# Changing a nanobody one residue at a time against a Spirochaetota toxin

The target is a toxin from an unclassified member of the Spirochaetota, though the sequence here may be just one domain of it.

Target sequence: MNFDFNKEKNELIDKERGISFYQVIEIISEKGVLLDINHPNPEKFPNQKMFVIEIDHYTYCIPYVINNETYFLKTIYANRNFLYLLKEDANE

The binder is a nanobody (VHH) of 116 residues, numbered sequentially along the chain instead of by an antibody scheme.

Starting design: EVQLQASGGGLVQAGGSLRLSCAASRSSSSIPLMGWYRQAPGKQRELVASITSTGHIIYPDSVKGRFAISRDNAENTVYLQMNSLKPEDTAVYYCNTLTENVRRFWGQGTQVTVSS

The site centers on a helical stretch of the target carrying Y22, Q23, I25, E26, S29 and E30. Around it lie F3 and F5 near the N terminus, D14 on another helix, and D56 and H57 in a loop. The starting nanobody reaches this surface with its three binding loops, CDR1 to CDR3, and part of its framework.

All structures and binding changes here are a model's predictions, not measurements. Each design makes one change to the best design so far and is compared with it.

1. L98→D, in CDR3, sends computed binding sharply down. The leucine rests against the target's Y22 and I25, while with aspartate the model cannot place the nanobody reliably. A likely reason is that a charged group gives up water on entering this greasy patch and gets little in return.

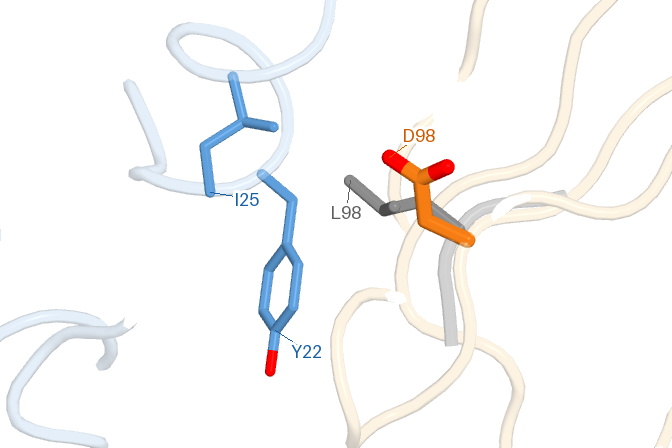
L98→D overlaid on the earlier pose beside target Y22 and I25, with the old side chain gray, the new one orange and the target's residues blue. These views use one predicted model apiece and draw its polar contacts as dashes; some don't hold up in repeat predictions, and the text doesn't count them.

2. With V102→D, also in CDR3, computed binding falls a long way. Valine nestles among the target's F3, F5 and I25, and the aspartate version has no dependable pose. These hydrophobic side chains offer a carboxylate nothing to pair with, which probably explains the drop.

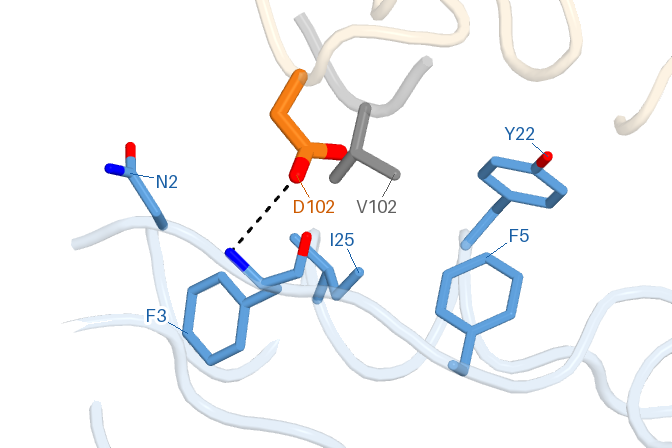
V102→D with target N2, F3, F5, Y22 and I25.

3. L33→F, in CDR1, lowers computed binding. Phenylalanine touches the same target residues as leucine: Y22, Q23 and E26. Nearby, the nanobody's L47 and S50 lose hold of E26, while its R104 gains a salt bridge to it. The ring seems to rearrange its neighbors, but these contacts do not show why the balance is unfavorable.

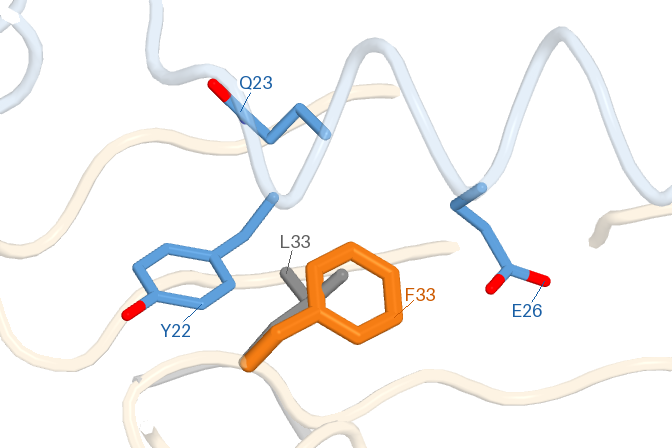
L33→F with target Y22, Q23 and E26.

4. I58→L, in CDR2, leaves computed binding about level. Leucine keeps the isoleucine's contact with the target's Q23 and also reaches its I27. The position apparently accepts either shape of this hydrophobic side chain, and an added contact need not be an added benefit. Isoleucine stays.

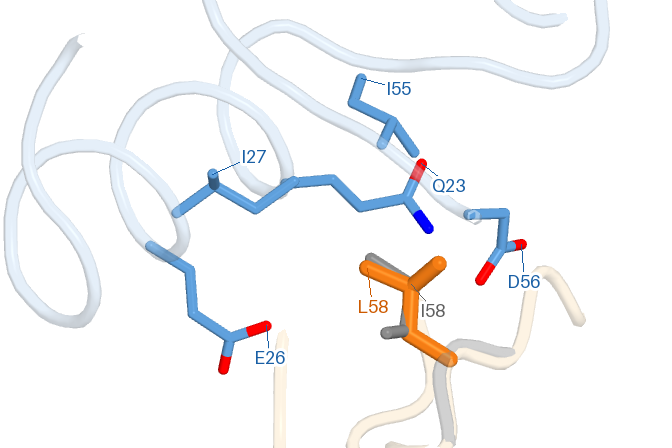
I58→L with target Q23, E26, I27, I55 and D56.

5. The next change is P32→S in CDR1, and computed binding goes down. Serine lies against the target's Y22, as proline does. Elsewhere, the nanobody's S50 loses its hydrogen bond to target E26, R104 pairs with that glutamate, and H56 leans on target D14. Proline restricts the backbone, so replacing it may loosen a loop that works better held in shape.

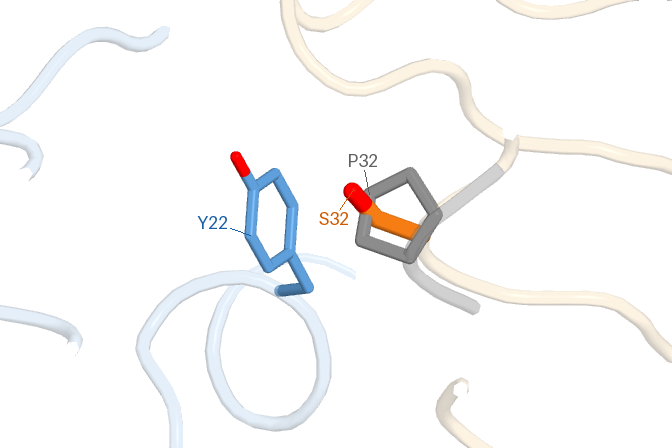
P32→S with target Y22.

6. R104→K, in CDR3, raises computed binding. The arginine only grazes the target's I25, E26, S29 and E30, whereas lysine forms a salt bridge with E30. Both are positive, so the gain probably comes from geometry, with lysine's compact tip settling more easily beside the glutamate. This becomes the best design so far.

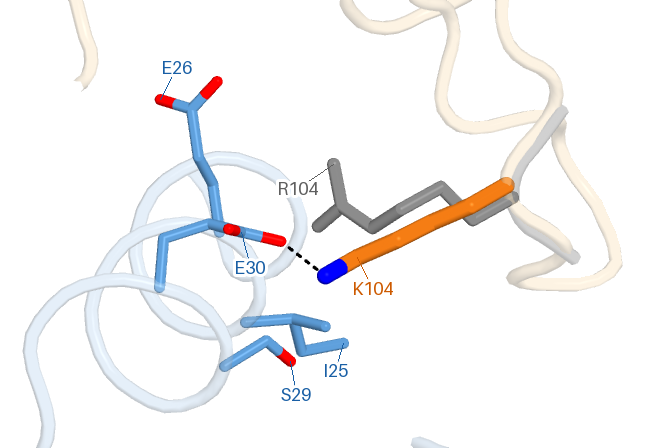
R104→K with target I25, E26, S29 and E30.

7. After L33→R, computed binding drops steeply. The leucine's contacts with target Y22, Q23 and E26 give way to a complex the model cannot settle on. A positive charge near E26 might look attractive, but arginine's long, strongly hydrated side chain may fit poorly in the middle of the interface.

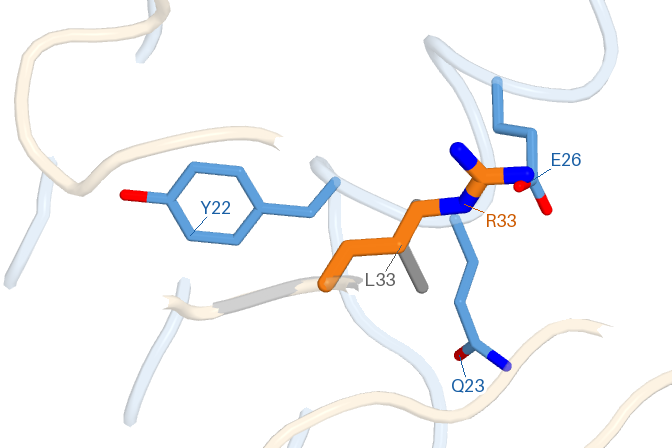
L33→R overlaid on the earlier pose, with target Y22, Q23 and E26.

8. H56→F, in CDR2, takes computed binding far down. Histidine donates a hydrogen bond to the target's D14 and sits against its G18, and no trustworthy pose emerges with phenylalanine. The new ring has no donor, which suggests that polar bonding matters more here than aromatic shape.

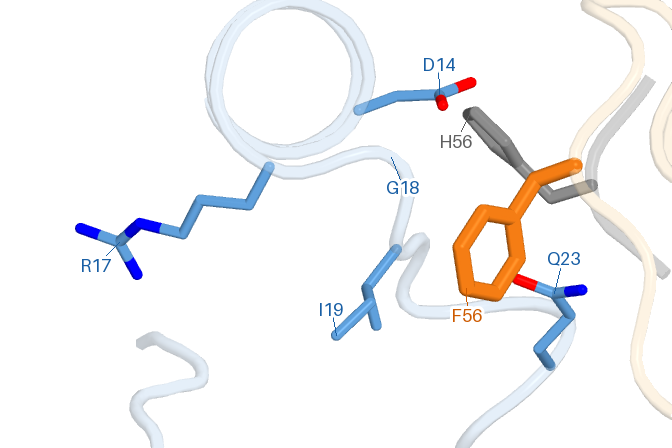
H56→F with target D14, R17, G18, I19 and Q23.

9. With P32→L, computed binding goes down by a large margin. Proline's contact with target Y22 is hydrophobic, yet the larger hydrophobic leucine leaves the docking uncertain. Taken with the serine result, this points to proline's compact, rigid ring as the useful feature.

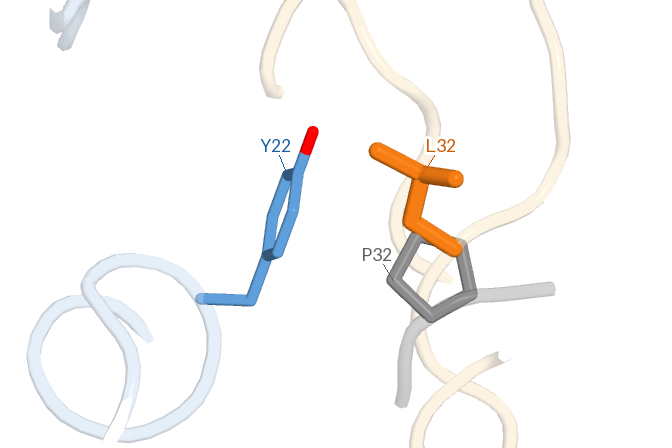
P32→L with target Y22.

10. S50→D, in CDR2, cuts computed binding heavily. Serine's hydroxyl hydrogen bonds to the target's E26, and the aspartate design has no convincing pose. The change would put one negative charge beside another, so repulsion is a plausible cause.

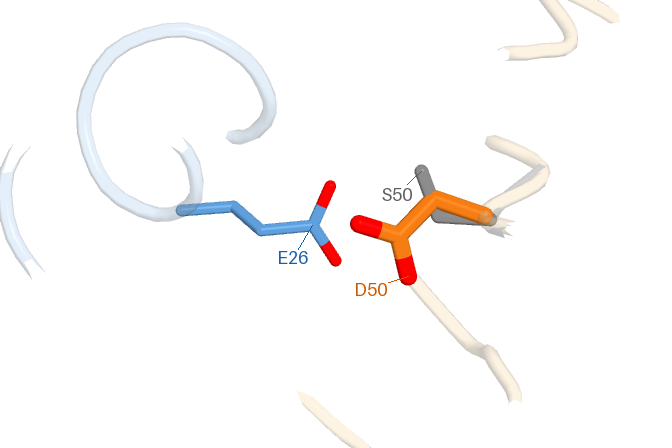
S50→D overlaid on the earlier pose, with target E26.

11. With H56→R, computed binding goes up. Histidine offers the target's D14 a hydrogen bond, while arginine makes a salt bridge to its side chain and a hydrogen bond to its backbone. It also keeps the contact with target G18 and reaches Q23. A long, positive donor seems well suited to this aspartate, in keeping with phenylalanine's poor showing. R56 joins K104 in the best design so far.

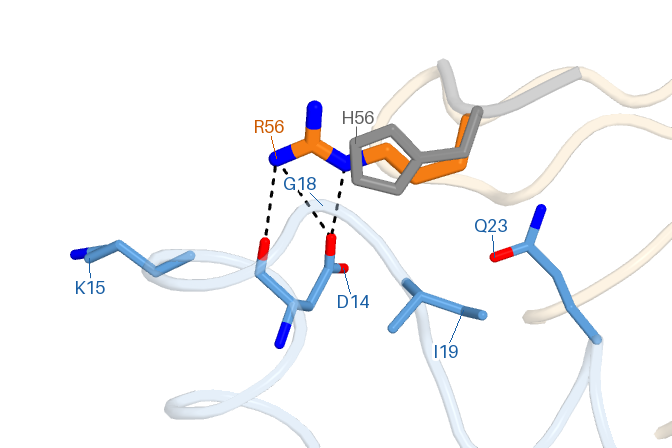
H56→R with target D14, K15, G18, I19 and Q23.

12. S50→R brings computed binding sharply down. The small serine fits beside the target's E26, but with arginine the model finds no reliable arrangement, despite the complementary charge. Since both charges fare badly here, the position probably needs something small and neutral.

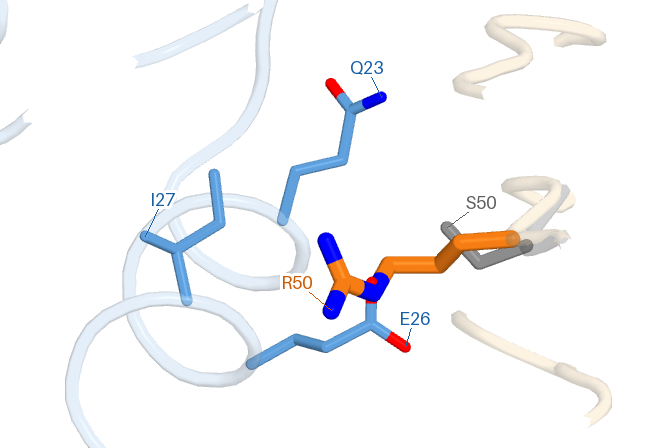
S50→R overlaid on the earlier pose, with target Q23, E26 and I27.

13. P32→L comes up again, now alongside R56, and computed binding falls far. Proline rests on the target's Y22, while leucine once more leaves the pose unresolved. The better pairing in CDR2 evidently does not make up for this change in CDR1.

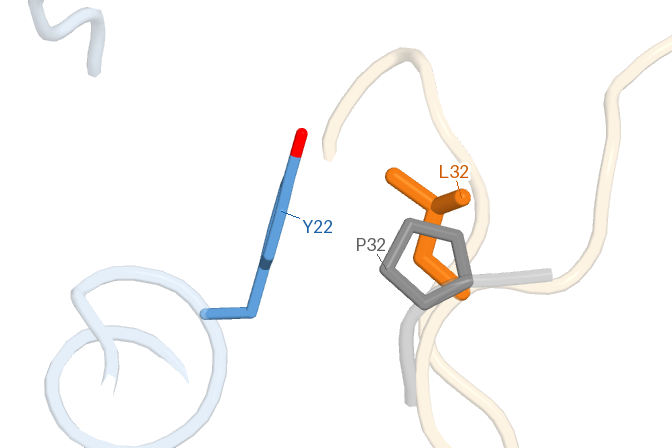
P32→L with target Y22.

14. T54→R, in CDR2, moves computed binding down. Threonine hydrogen bonds to the target's D14 and lies against it. Arginine stays against D14 and forms salt bridges with both it and target E11, but the nanobody's K104 loses a hydrogen bond it has by now made to target S29. With R56 already at D14, another arginine may crowd the spot or shift the whole binder.

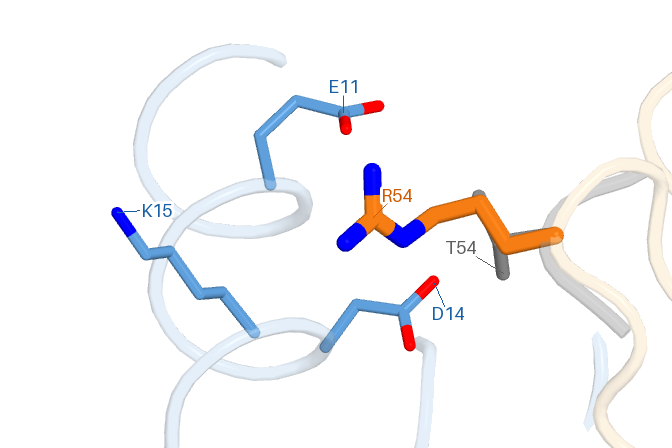
T54→R with target E11, D14 and K15.

15. For T52→Q, also in CDR2, computed binding drops a great deal. Threonine sits against the target's Q23, while glutamine hydrogen bonds to its S20 instead. The nanobody's T54 comes away from target D14, and R56 trades its bond to the D14 backbone for one to the G18 backbone. The longer side chain appears to win its own bond at the neighbors' expense.

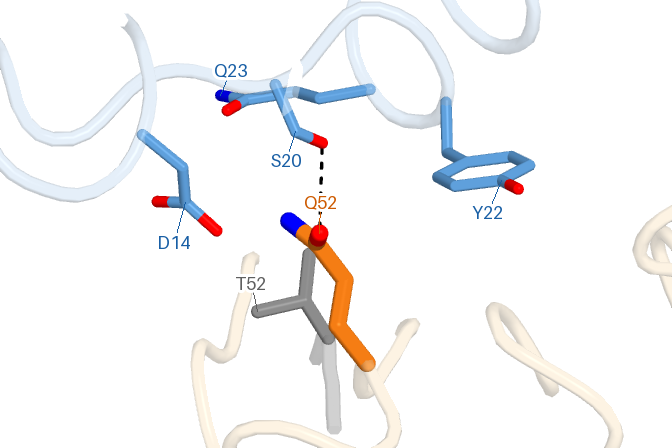
T52→Q with target D14, S20, Y22 and Q23.

16. L33→Y sends computed binding up. Leucine at this stage touches the target's Y22 and E26, and tyrosine covers Q23 as well. The nanobody's S50 switches its hydrogen bond from E26 to Q23, the R56 backbone bonds to Q23, and N96 bonds to E26. Phenylalanine lowered computed binding, so the hydroxyl may help the ring suit these polar surroundings. That is uncertain, since tyrosine shows no hydrogen bond of its own to the target and phenylalanine was tried in an earlier design. Y33 is carried forward with R56 and K104.

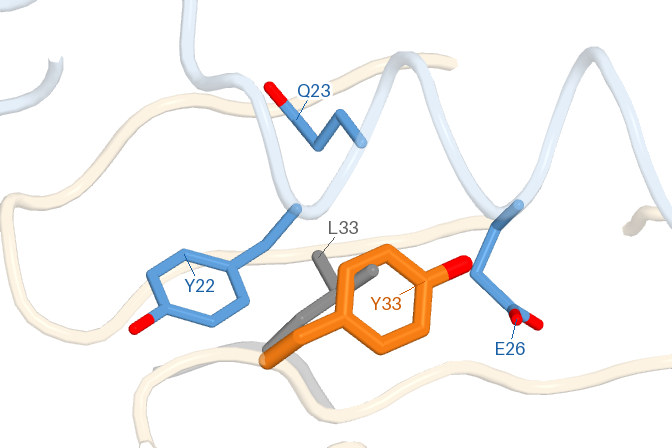
L33→Y with target Y22, Q23 and E26.

17. With Y33→T, computed binding falls steeply. Tyrosine lies across the target's Y22, Q23 and E26, whereas threonine scarcely reaches Y22 and E26. The nanobody's S50 and R56 lose their hydrogen bonds to Q23, and its D61 no longer presses on target H57. New contacts from R56 to Q23 and from I58 to target I27 do not compensate. A hydroxyl without the bulk apparently leaves the space unfilled.

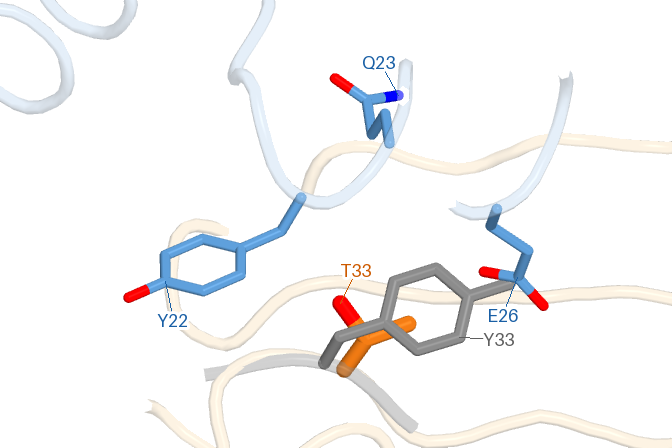
Y33→T with target Y22, Q23 and E26.

18. T99→Y, in CDR3, pushes computed binding far down. Threonine only brushes the target's Y22, so lost contacts hardly explain why the tyrosine design lacks a credible pose. The large ring may disturb the loop that positions the nanobody's L98, E100 and V102.

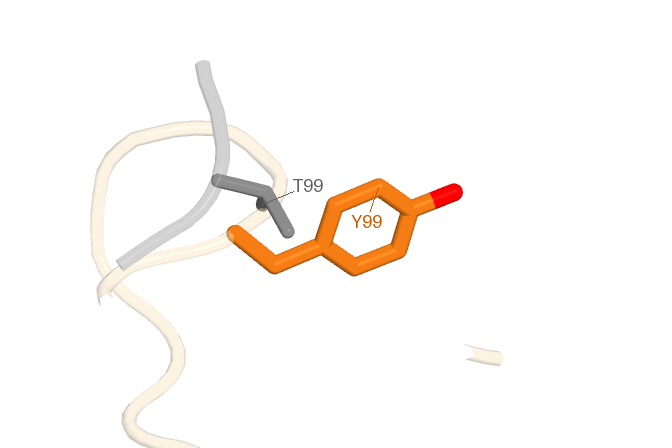
T99→Y overlaid on the earlier pose, with no target residue close enough to be drawn.

19. After I51→Y, in CDR2, computed binding is down by a wide margin. Isoleucine makes only glancing contact with the target's Q23, and tyrosine has no consistent contact with the target. Meanwhile, the nanobody's S50 loses its bond to Q23, and R56 loses both its salt bridge to target D14 and its bond to that residue's backbone. I51 probably supports the loop from within, where a bulkier residue could distort it.

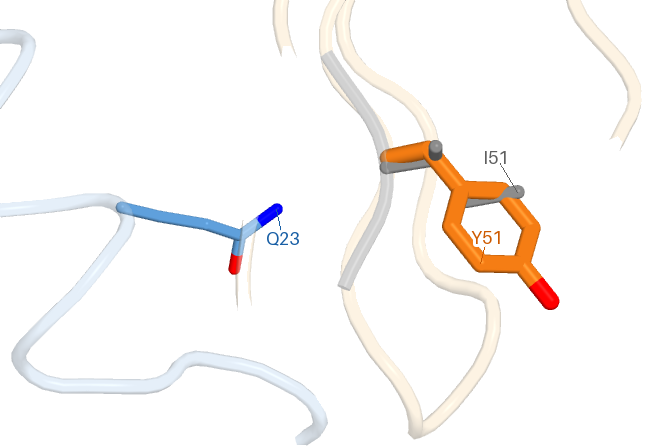
I51→Y with target Q23.

The best design overall is number 16, which combines R104→K, H56→R and L33→Y. Its computed binding is far above that of the starting design, and the model is confident in its interface.

Final design: EVQLQASGGGLVQAGGSLRLSCAASRSSSSIPYMGWYRQAPGKQRELVASITSTGRIIYPDSVKGRFAISRDNAENTVYLQMNSLKPEDTAVYYCNTLTENVRKFWGQGTQVTVSS

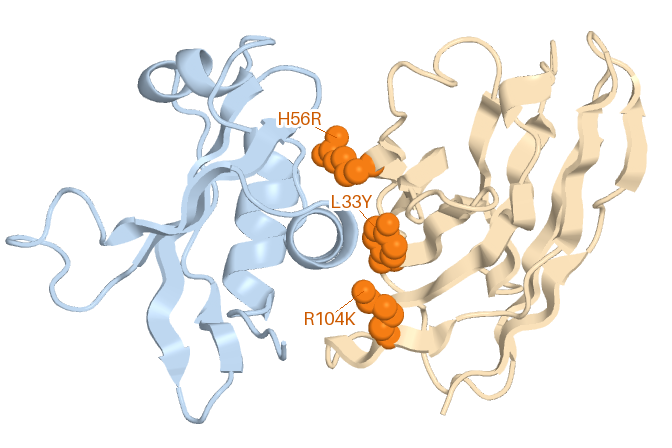
The whole final complex, with the target pale blue, the nanobody pale orange and the side chains that differ from the start as orange spheres.

So what does this target want from a binder? At its hydrophobic patch, the predictions favor nonpolar side chains: the nanobody's L98 against target Y22 and I25, and V102 against F3, F5 and I25. Across target Y22, Q23 and E26, they favor tyrosine at binder position 33, with proline beside it at 32.

At the target's acidic residues, they favor well-placed positive charges and hydrogen bond donors. The nanobody's R56 and T54 hold target D14, and in the final model K104 pairs with target E26 and E30 while bonding to S29. Binder Y37 and N96 also bond to E26, and R45 pairs with E30. Farther out, binder D61 and K64 meet target H57 and D56, though those framework contacts were never tested by a change.

The predictions argue against aspartate on the hydrophobic patch, phenylalanine at binder position 56, and adding arginine wherever an acid is near, as at 33, 50 and 54. They favor keeping the small serine at 50 and threonine at 52, and accept isoleucine or leucine at 58. They also disfavor large rings at 51 and 99, which hardly meet the target but may shape the loops that do.